# Designing a minibinder against galactokinase

The target is galactokinase: MSLKEKTQSLFANAFGYPATHTIQAPGRVNLIGEHTDYNDGFVLPCAIDYQTVISCAPRDDRKVRVMAADYENQLDEFSLDAPIVAHENYQWANYVRGVVKHLQLRNNSFGGVDMVISGNVPQGAGLSSSASLEVAVGTVLQQLYHLPLDGAQIALNGQEAENQFVGCNCGIMDQLISALGKKDHALLIDCRSLGTKAVSMPKGVAVVIINSNFKRTLVGSEYNTRREQCETGARFFQQPALRDVTIEEFNAVAHELDPIVAKRVRHILTENARTVEAASALEQGDLKRMGELMAESHASMRDDFEITVPQIDTLVEIVKAVIGDKGGVRMTGGGFGGCIVALIPEELVPAVQQAVAEQYEAKTGIKETFYVCKPSQGAGQC

The starting binder has 64 residues: SIIDELRAILRKLNWIEHDVKQALKASGGDDTINNAHFRVQVAIYLLSQKLEEEEEKERRRRGR

Here is the predicted structure of the unmutated complex.
Amino acid sequence: MSLKEKTQSLFANAFGYPATHTIQAPGRVNLIGEHTDYNDGFVLPCAIDYQTVISCAPRDDRKVRVMAADYENQLDEFSLDAPIVAHENYQWANYVRGVVKHLQLRNNSFGGVDMVISGNVPQGAGLSSSASLEVAVGTVLQQLYHLPLDGAQIALNGQEAENQFVGCNCGIMDQLISALGKKDHALLIDCRSLGTKAVSMPKGVAVVIINSNFKRTLVGSEYNTRREQCETGARFFQQPALRDVTIEEFNAVAHELDPIVAKRVRHILTENARTVEAASALEQGDLKRMGELMAESHASMRDDFEITVPQIDTLVEIVKAVIGDKGGVRMTGGGFGGCIVALIPEELVPAVQQAVAEQYEAKTGIKETFYVCKPSQGAGQC
Amino acid sequence: SIIDELRAILRKLNWIEHDVKQALKASGGDDTINNAHFRVQVAIYLLSQKLEEEEEKERRRRGR
């Protein structure tokens, strides 16, 4: 049973009438461009074939009713005519409540809605299950009530809900790619302008994601430290963001910066350049150059941004030994554990999977999780 | 030119967005400041789209 069929059936059972719409929004993986999004820089993600699905219908009143199929059919209900506050017990509800609150704060006029939500985006893997939910909910209201919002504005609302209502400090990439992804393409995203350029994915190349399953405490504080160090760098150059600093300006005065801040700045500046070049390499089908850029990005994250861990570096080394110069592999996501991403010729995927299965647990004591994904379409009716 | 004017406006808006974001952080997430920040973000988005359209027209006029 598809998520569409599941949510449609549960909707009818829970609410006693058929859903009128079914909306999906995908998870994502970033191919290159890490920590650049909150620096107004560039990212190169694709949407993946894991998604949040919502069957829904408008109501005649101003009540919102939401059932989370994945949490034992827990039900949340709230009024659009009262202040929207956090749910005391259901954290999943806070993503929904946050999106709805922030749509109201933006003076959007809409009525009530019934929703049933189910998804298959792996949670805790850095594949953006929260962003896919936020974008799916925003798209539901946009579609049902014809709100004057495009995908980028839905993404901005989702980011705001995550940052201000849920209390996580995220960049915009996850929401943008979930809203705007294009089947068989990555998107080069300008995180300041929200402009996108679709980049064709080469035929015969798999997107492979491997979760290290390494977990660290205090990841949020390390992430905030990196943001603050980047902000310190931007202030040193008297710019609103590191996006506005050239590599030449940096190189001229790098020795005047705090050494740690200088390393962070160097990562952002060079990562922005690598991301733009990677989009060109990928469009041309140049997997060798793409692989070189991914390797350079990984080394920068390890040495300059200092966000890898030995378990991640081990996974990258195992995959690199199999694929050589025929593809690329790097850490993906915010760091301190999580996943790697690889672009691998389809014929090499079994050999990569075997090598990882044979070596990773033996070297680290941790069993990995292996995903083969396809670049997928962004949010919309399904 | 309209391209030069849009670029100048966007430079100013980028600084305004930065400053409003700092005020939002200092306020602990005040709803009014948050709403203002969102409107600045939308302005940047819309004018950036317009700038891209004008730059594309100019590229096409020059015979590509």

Every structure here is a computed model of the complex, and every binding outcome is a prediction rather than a measurement.

## Side chains along the two helices

What does H18Y/N35L do to the starting binder?

It ranks about level, so the start remains the parent sequence. In helix 1, the binder's His18 packs against the target's Pro240 and hydrogen-bonds to its backbone, whereas Tyr18 bonds to the target's Arg235. In helix 2, Leu35 rests on the target's Leu105 and Arg106, where Asn35 only grazes Leu105. Gains and losses may cancel.

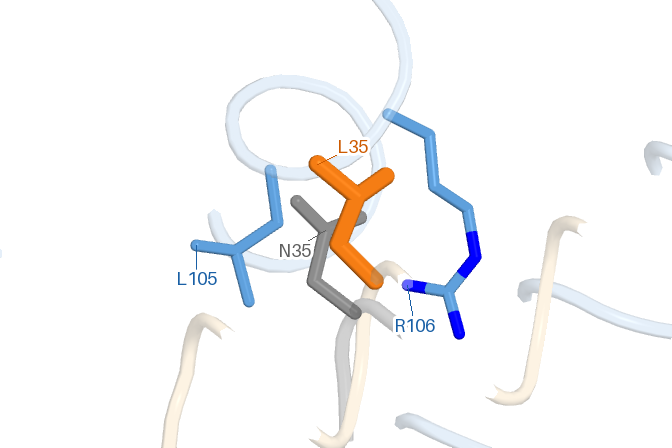
N35L beside the target's Leu105 and Arg106, with the old side chain gray, the new one orange and target residues blue. The close-ups each come from a single predicted structure, whose polar contacts are dashed; some don't hold up in repeat predictions, and the text doesn't count them.

How does Q22R/D31E compare?

This step is predicted to diminish binding and is dropped. The binder's Asp31 forms a salt bridge with the target's Lys101, but Glu31, with the same charge and one more carbon, finds no lasting partner. Arg22 brings positive charge near the target's Arg235, where Gln22 had no stable contact. Either change could be costly.

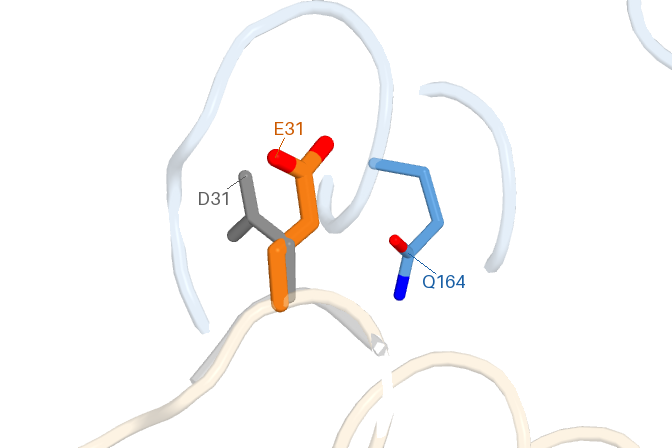
D31E near the target's Gln164, with the old binder laid onto the new pose.

What happens with K25L/F38R?

The pair scores below the parent sequence and is set aside. The binder's Phe38 lies against the target's Arg106 and Leu156. Arg38 gains a salt bridge to the target's Glu160, but leaves Leu156 and sits near the like-charged Arg106, probably a poor trade. Leu25 also loses Lys25's faint contact with the target's Glu231.

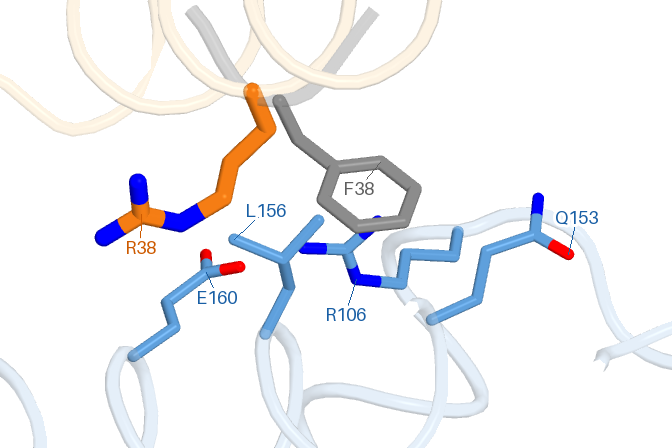
F38R among the target's Arg106, Gln153, Leu156 and Glu160.

And with D31K/F38L?

This step is computed to be strongly unfavorable and is discarded. No reliable pose emerges, so only the old contacts offer clues. The binder's Lys31 would put a positive charge where Asp31 paired with the target's Lys101, and Leu38 lacks the flat ring that covered the target's Arg106 and Leu156.

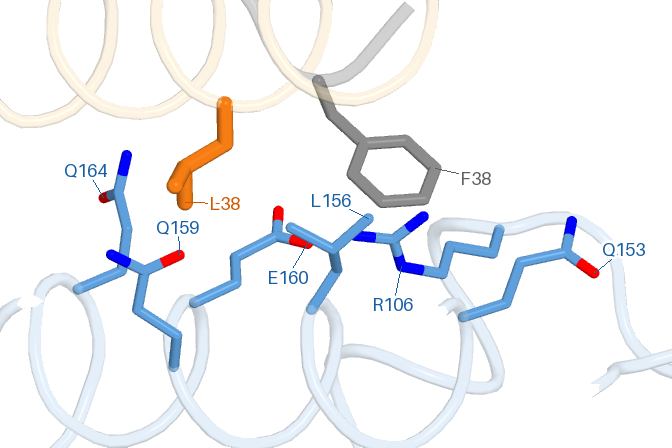
F38L with the target's Arg106, Leu156 and Glu160.

What follows from W15Q/G29H?

The design ranks far worse, and the parent sequence stands. Its placement on the target is uncertain. The binder's Trp15 spreads over the target loop of Gln238, Gln239 and Pro240, which a smaller glutamine would presumably cover less well. Gly29, in the binder's own loop, just brushes the target's Gln164, and histidine there might strain the turn.

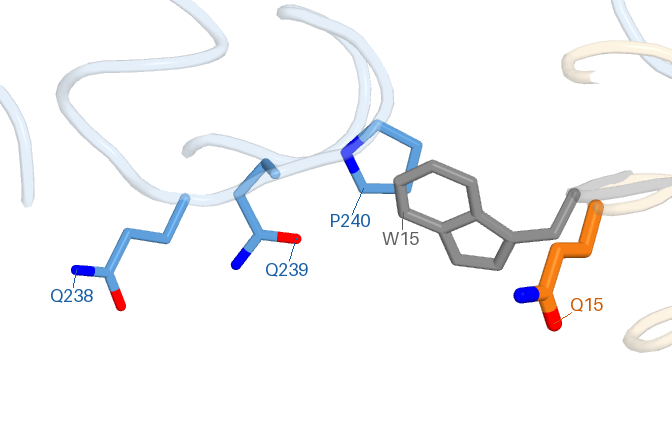
W15Q at the target's Gln238, Gln239 and Pro240.

How does K21R/F38Y fare?

It is predicted to bind better and becomes the parent sequence. Tyr38 keeps the ring's packing on the target's Arg106 and Leu156 while adding a hydroxyl. Arg21 lightly reaches the target's Glu231, where Lys21 had no consistent partner. These small differences do not clearly explain the gain or show which change supplies it.

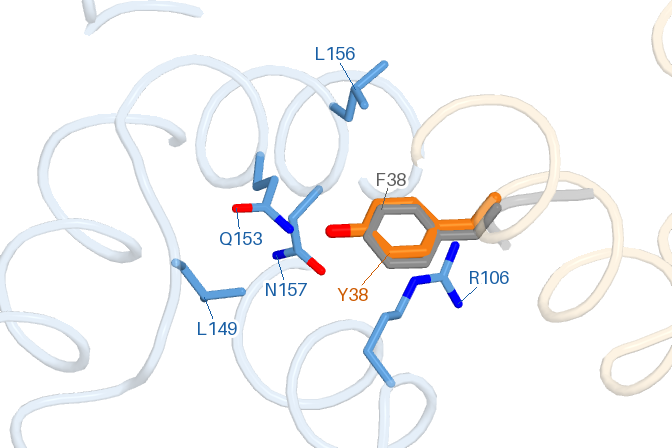
F38Y beside the target's Arg106, Leu156 and Asn157.

What is the effect of L24V/S48E?

The result scores far below the parent sequence and is not kept. With no dependable pose, the cause is uncertain. The binder's small Ser48 sits against the target's Ser193, where a long, charged glutamate may not fit. Leu24 lies by the target's Gln164, and valine is both shorter and less suited to a helix.

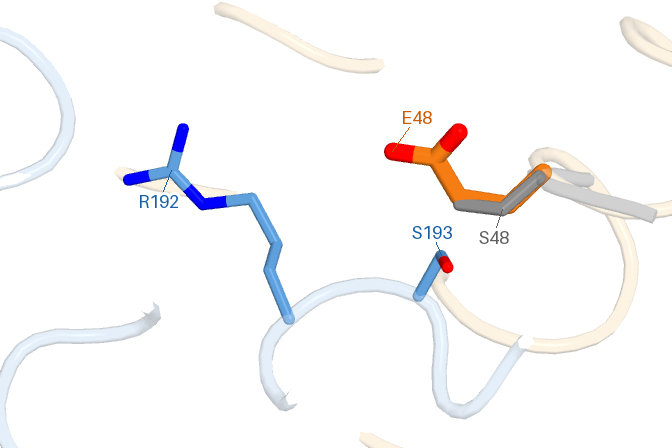
S48E next to the target's Arg192 and Ser193.

## Charged and polar patches

What does E17K/R39H bring?

This step is predicted to boost binding, and both changes are carried forward. The binder's Glu17 sits near the target's Asp40, acid against acid. Lys17 makes a salt bridge there instead, a plausible source of the gain despite the target's nearby Arg192. His39 gives up Arg39's hydrogen bond to the backbone of the target's Arg106, while the binder's Asn35 gains one to that arginine.

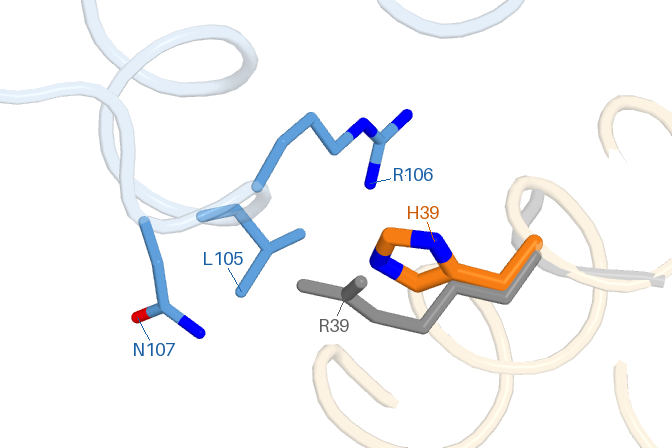
R39H near the target's Leu105, Arg106 and Asn107.

Where does N34E/Y38R land?

It ranks worse, leaving the parent sequence unchanged. The binder's Asn34 hydrogen-bonds to the target's His102, Arg106 and Glu160, whereas Glu34 merely leans on Gln164. Arg38 again pairs with the target's Glu160, but crowds the positive Arg106 and loses the ring's contact with Leu156 and Asn157. A second setback involving Arg38 suggests that this salt bridge cannot replace aromatic packing.

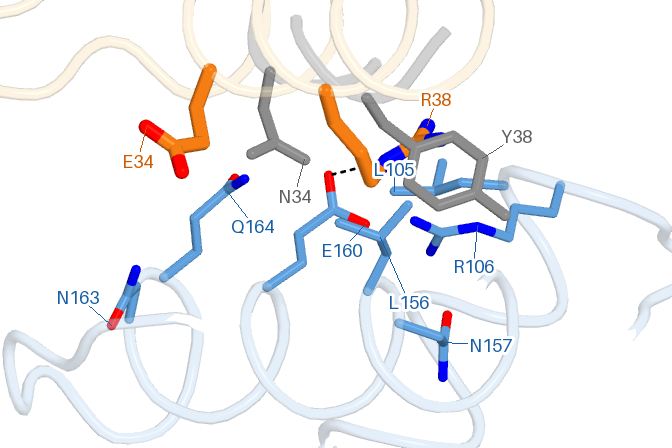
Y38R and N34E among the target's Arg106, Leu156, Asn157, Glu160 and Gln164.

What comes of N14Y/N35G?

Predicted binding is essentially unchanged, and neither change is adopted. Tyr14 retains Asn14's packing on the target's Arg192 and extends to Pro240. Gly35 loses Asn35's hydrogen bonds to the target's Arg106 and the backbone of Leu105. One effect may offset the other, or both may be small.

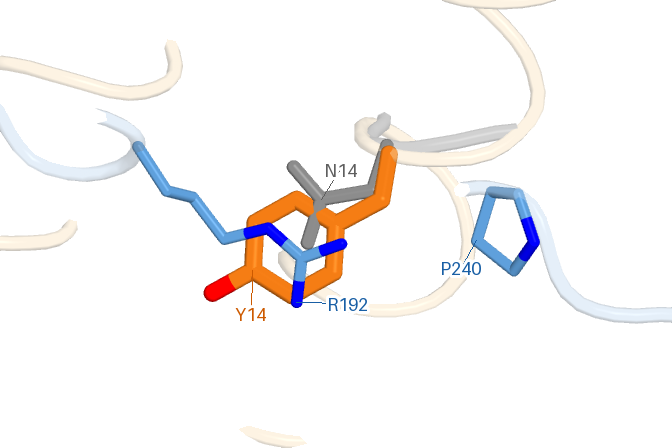
N14Y with the target's Arg192 and Pro240.

What about K17D/R21A?

This pair is predicted to bind far worse and is rejected. Neither new side chain holds a target contact. The binder's Lys17 no longer bridges to the target's Asp40, and its Lys25 also loses a bridge to Glu231. Removing Arg21 relieves a like-charge approach to the target's Arg227, apparently too little compensation. Helix 1 seems to need positive charge here.

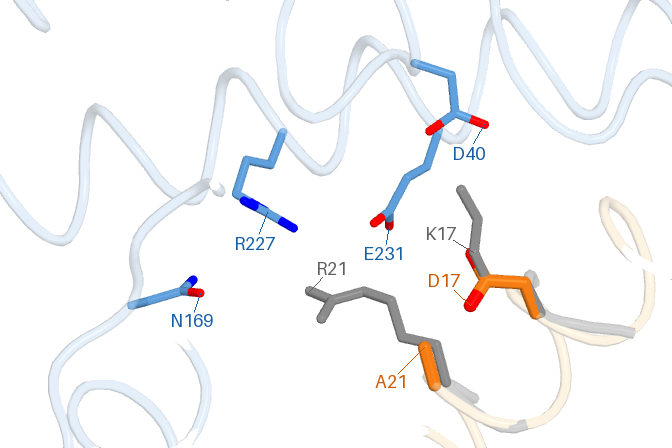
R21A and K17D near the target's Asp40, Asn169, Arg227 and Glu231.

## Around the target's Arg192 and Glu160

How does N14Y/N34H turn out?

It scores about the same, so the parent sequence stays. Tyr14 again spans the target's Arg192 and Pro240. His34 keeps a hydrogen bond to the target's Glu160 and trades Asn34's bonds to His102 and Arg106 for one to Gln164. The binder's Arg11 also bonds to the target's Gln239, yet the rearrangement yields no net predicted gain.

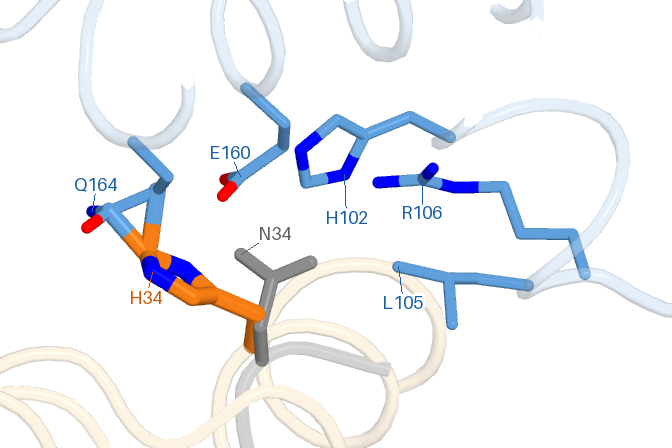
N34H among the target's His102, Arg106, Glu160 and Gln164.

What does N14L/L24I do?

It is computed to be unfavorable and is left behind. Leu14 still rests on the target's Arg192, but Ile24 only skims Gln164, which Leu24 packs against. The binder's Asn35 also loses its bond to the target's Arg106. Together with the L24V step, this hints that position 24 dislikes branching near the backbone, though neither change is tested alone.

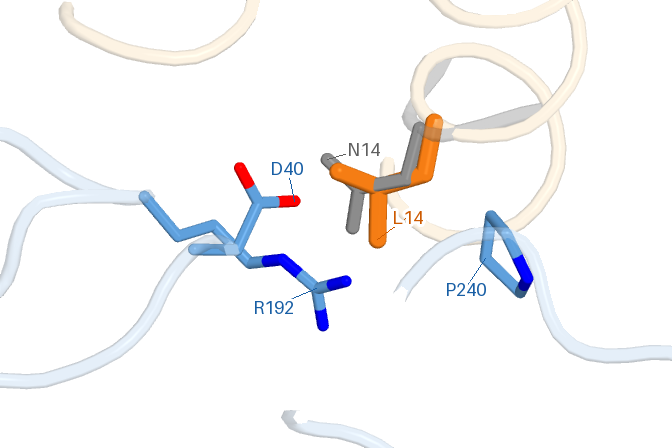
N14L by the target's Asp40, Arg192 and Pro240.

How does N34T/Q41K compare with the parent sequence?

It scores above it and is kept. Thr34 packs on the target's Glu160, giving up Asn34's hydrogen bonds. Lys41 stays against the target's Leu156 but loses Gln41's bond to Glu160. Elsewhere, the binder's Asn14 gains a hydrogen bond to the target's Arg192, and its Ile44 settles against that residue. The benefit may come from this altered seating, since the local contacts do not explain it.

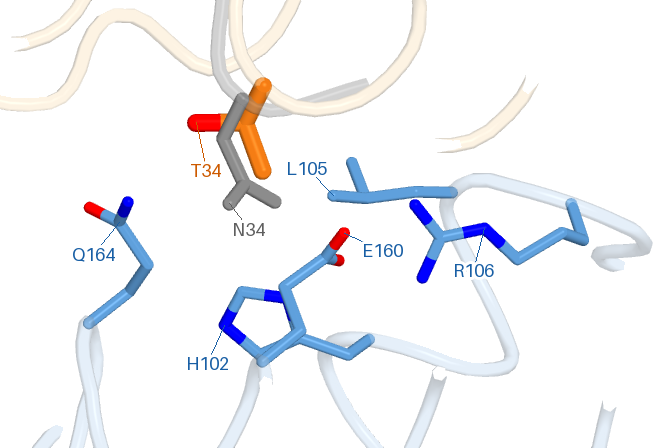
N34T with the target's His102, Arg106, Glu160 and Gln164.

## The whole interface

The best design carries E17K/K21R/N34T/Y38's ring, R39H and Q41K; written against the start, that is E17K/K21R/N34T/F38Y/R39H/Q41K. It ranks far better than the starting binder, and its interface is modeled with confidence.

Its sequence is: SIIDELRAILRKLNWIKHDVRQALKASGGDDTITNAHYHVKVAIYLLSQKLEEEEEKERRRRGR

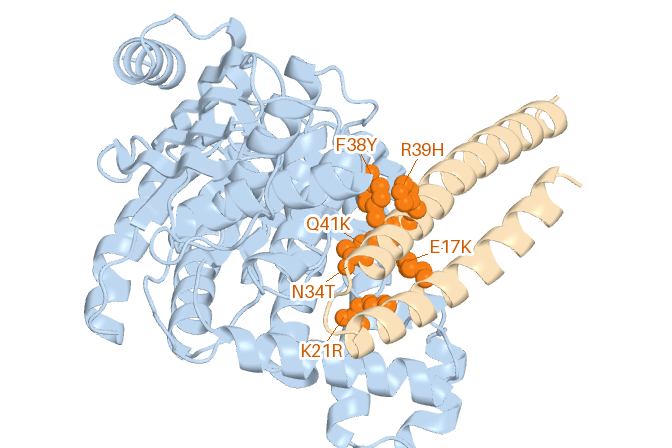
The final complex, with the target pale blue, the binder pale orange and side chains that differ from the start as orange spheres.

What does this target want from a binder?

On helix 1, the predictions favor a broad ring at 15 against the target's Gln238 to Pro240, and positive side chains at 17, 21 and 25 facing its Asp40 and Glu231. On helix 2, they favor aspartate at 31 for the target's Lys101, an aromatic ring at 38 over its Arg106 and Leu156, and threonine at 34 together with lysine at 41. The binder's Tyr45, never varied, packs on the target's Asp150, Ala152 and Leu194 and hydrogen-bonds to Asp150.

The predictions disfavor acids at binder positions 17, 34 and 48, arginine or leucine at 38, valine or isoleucine at 24, and replacing Trp15 or Asp31. Because every step pairs two changes, these preferences remain inferences.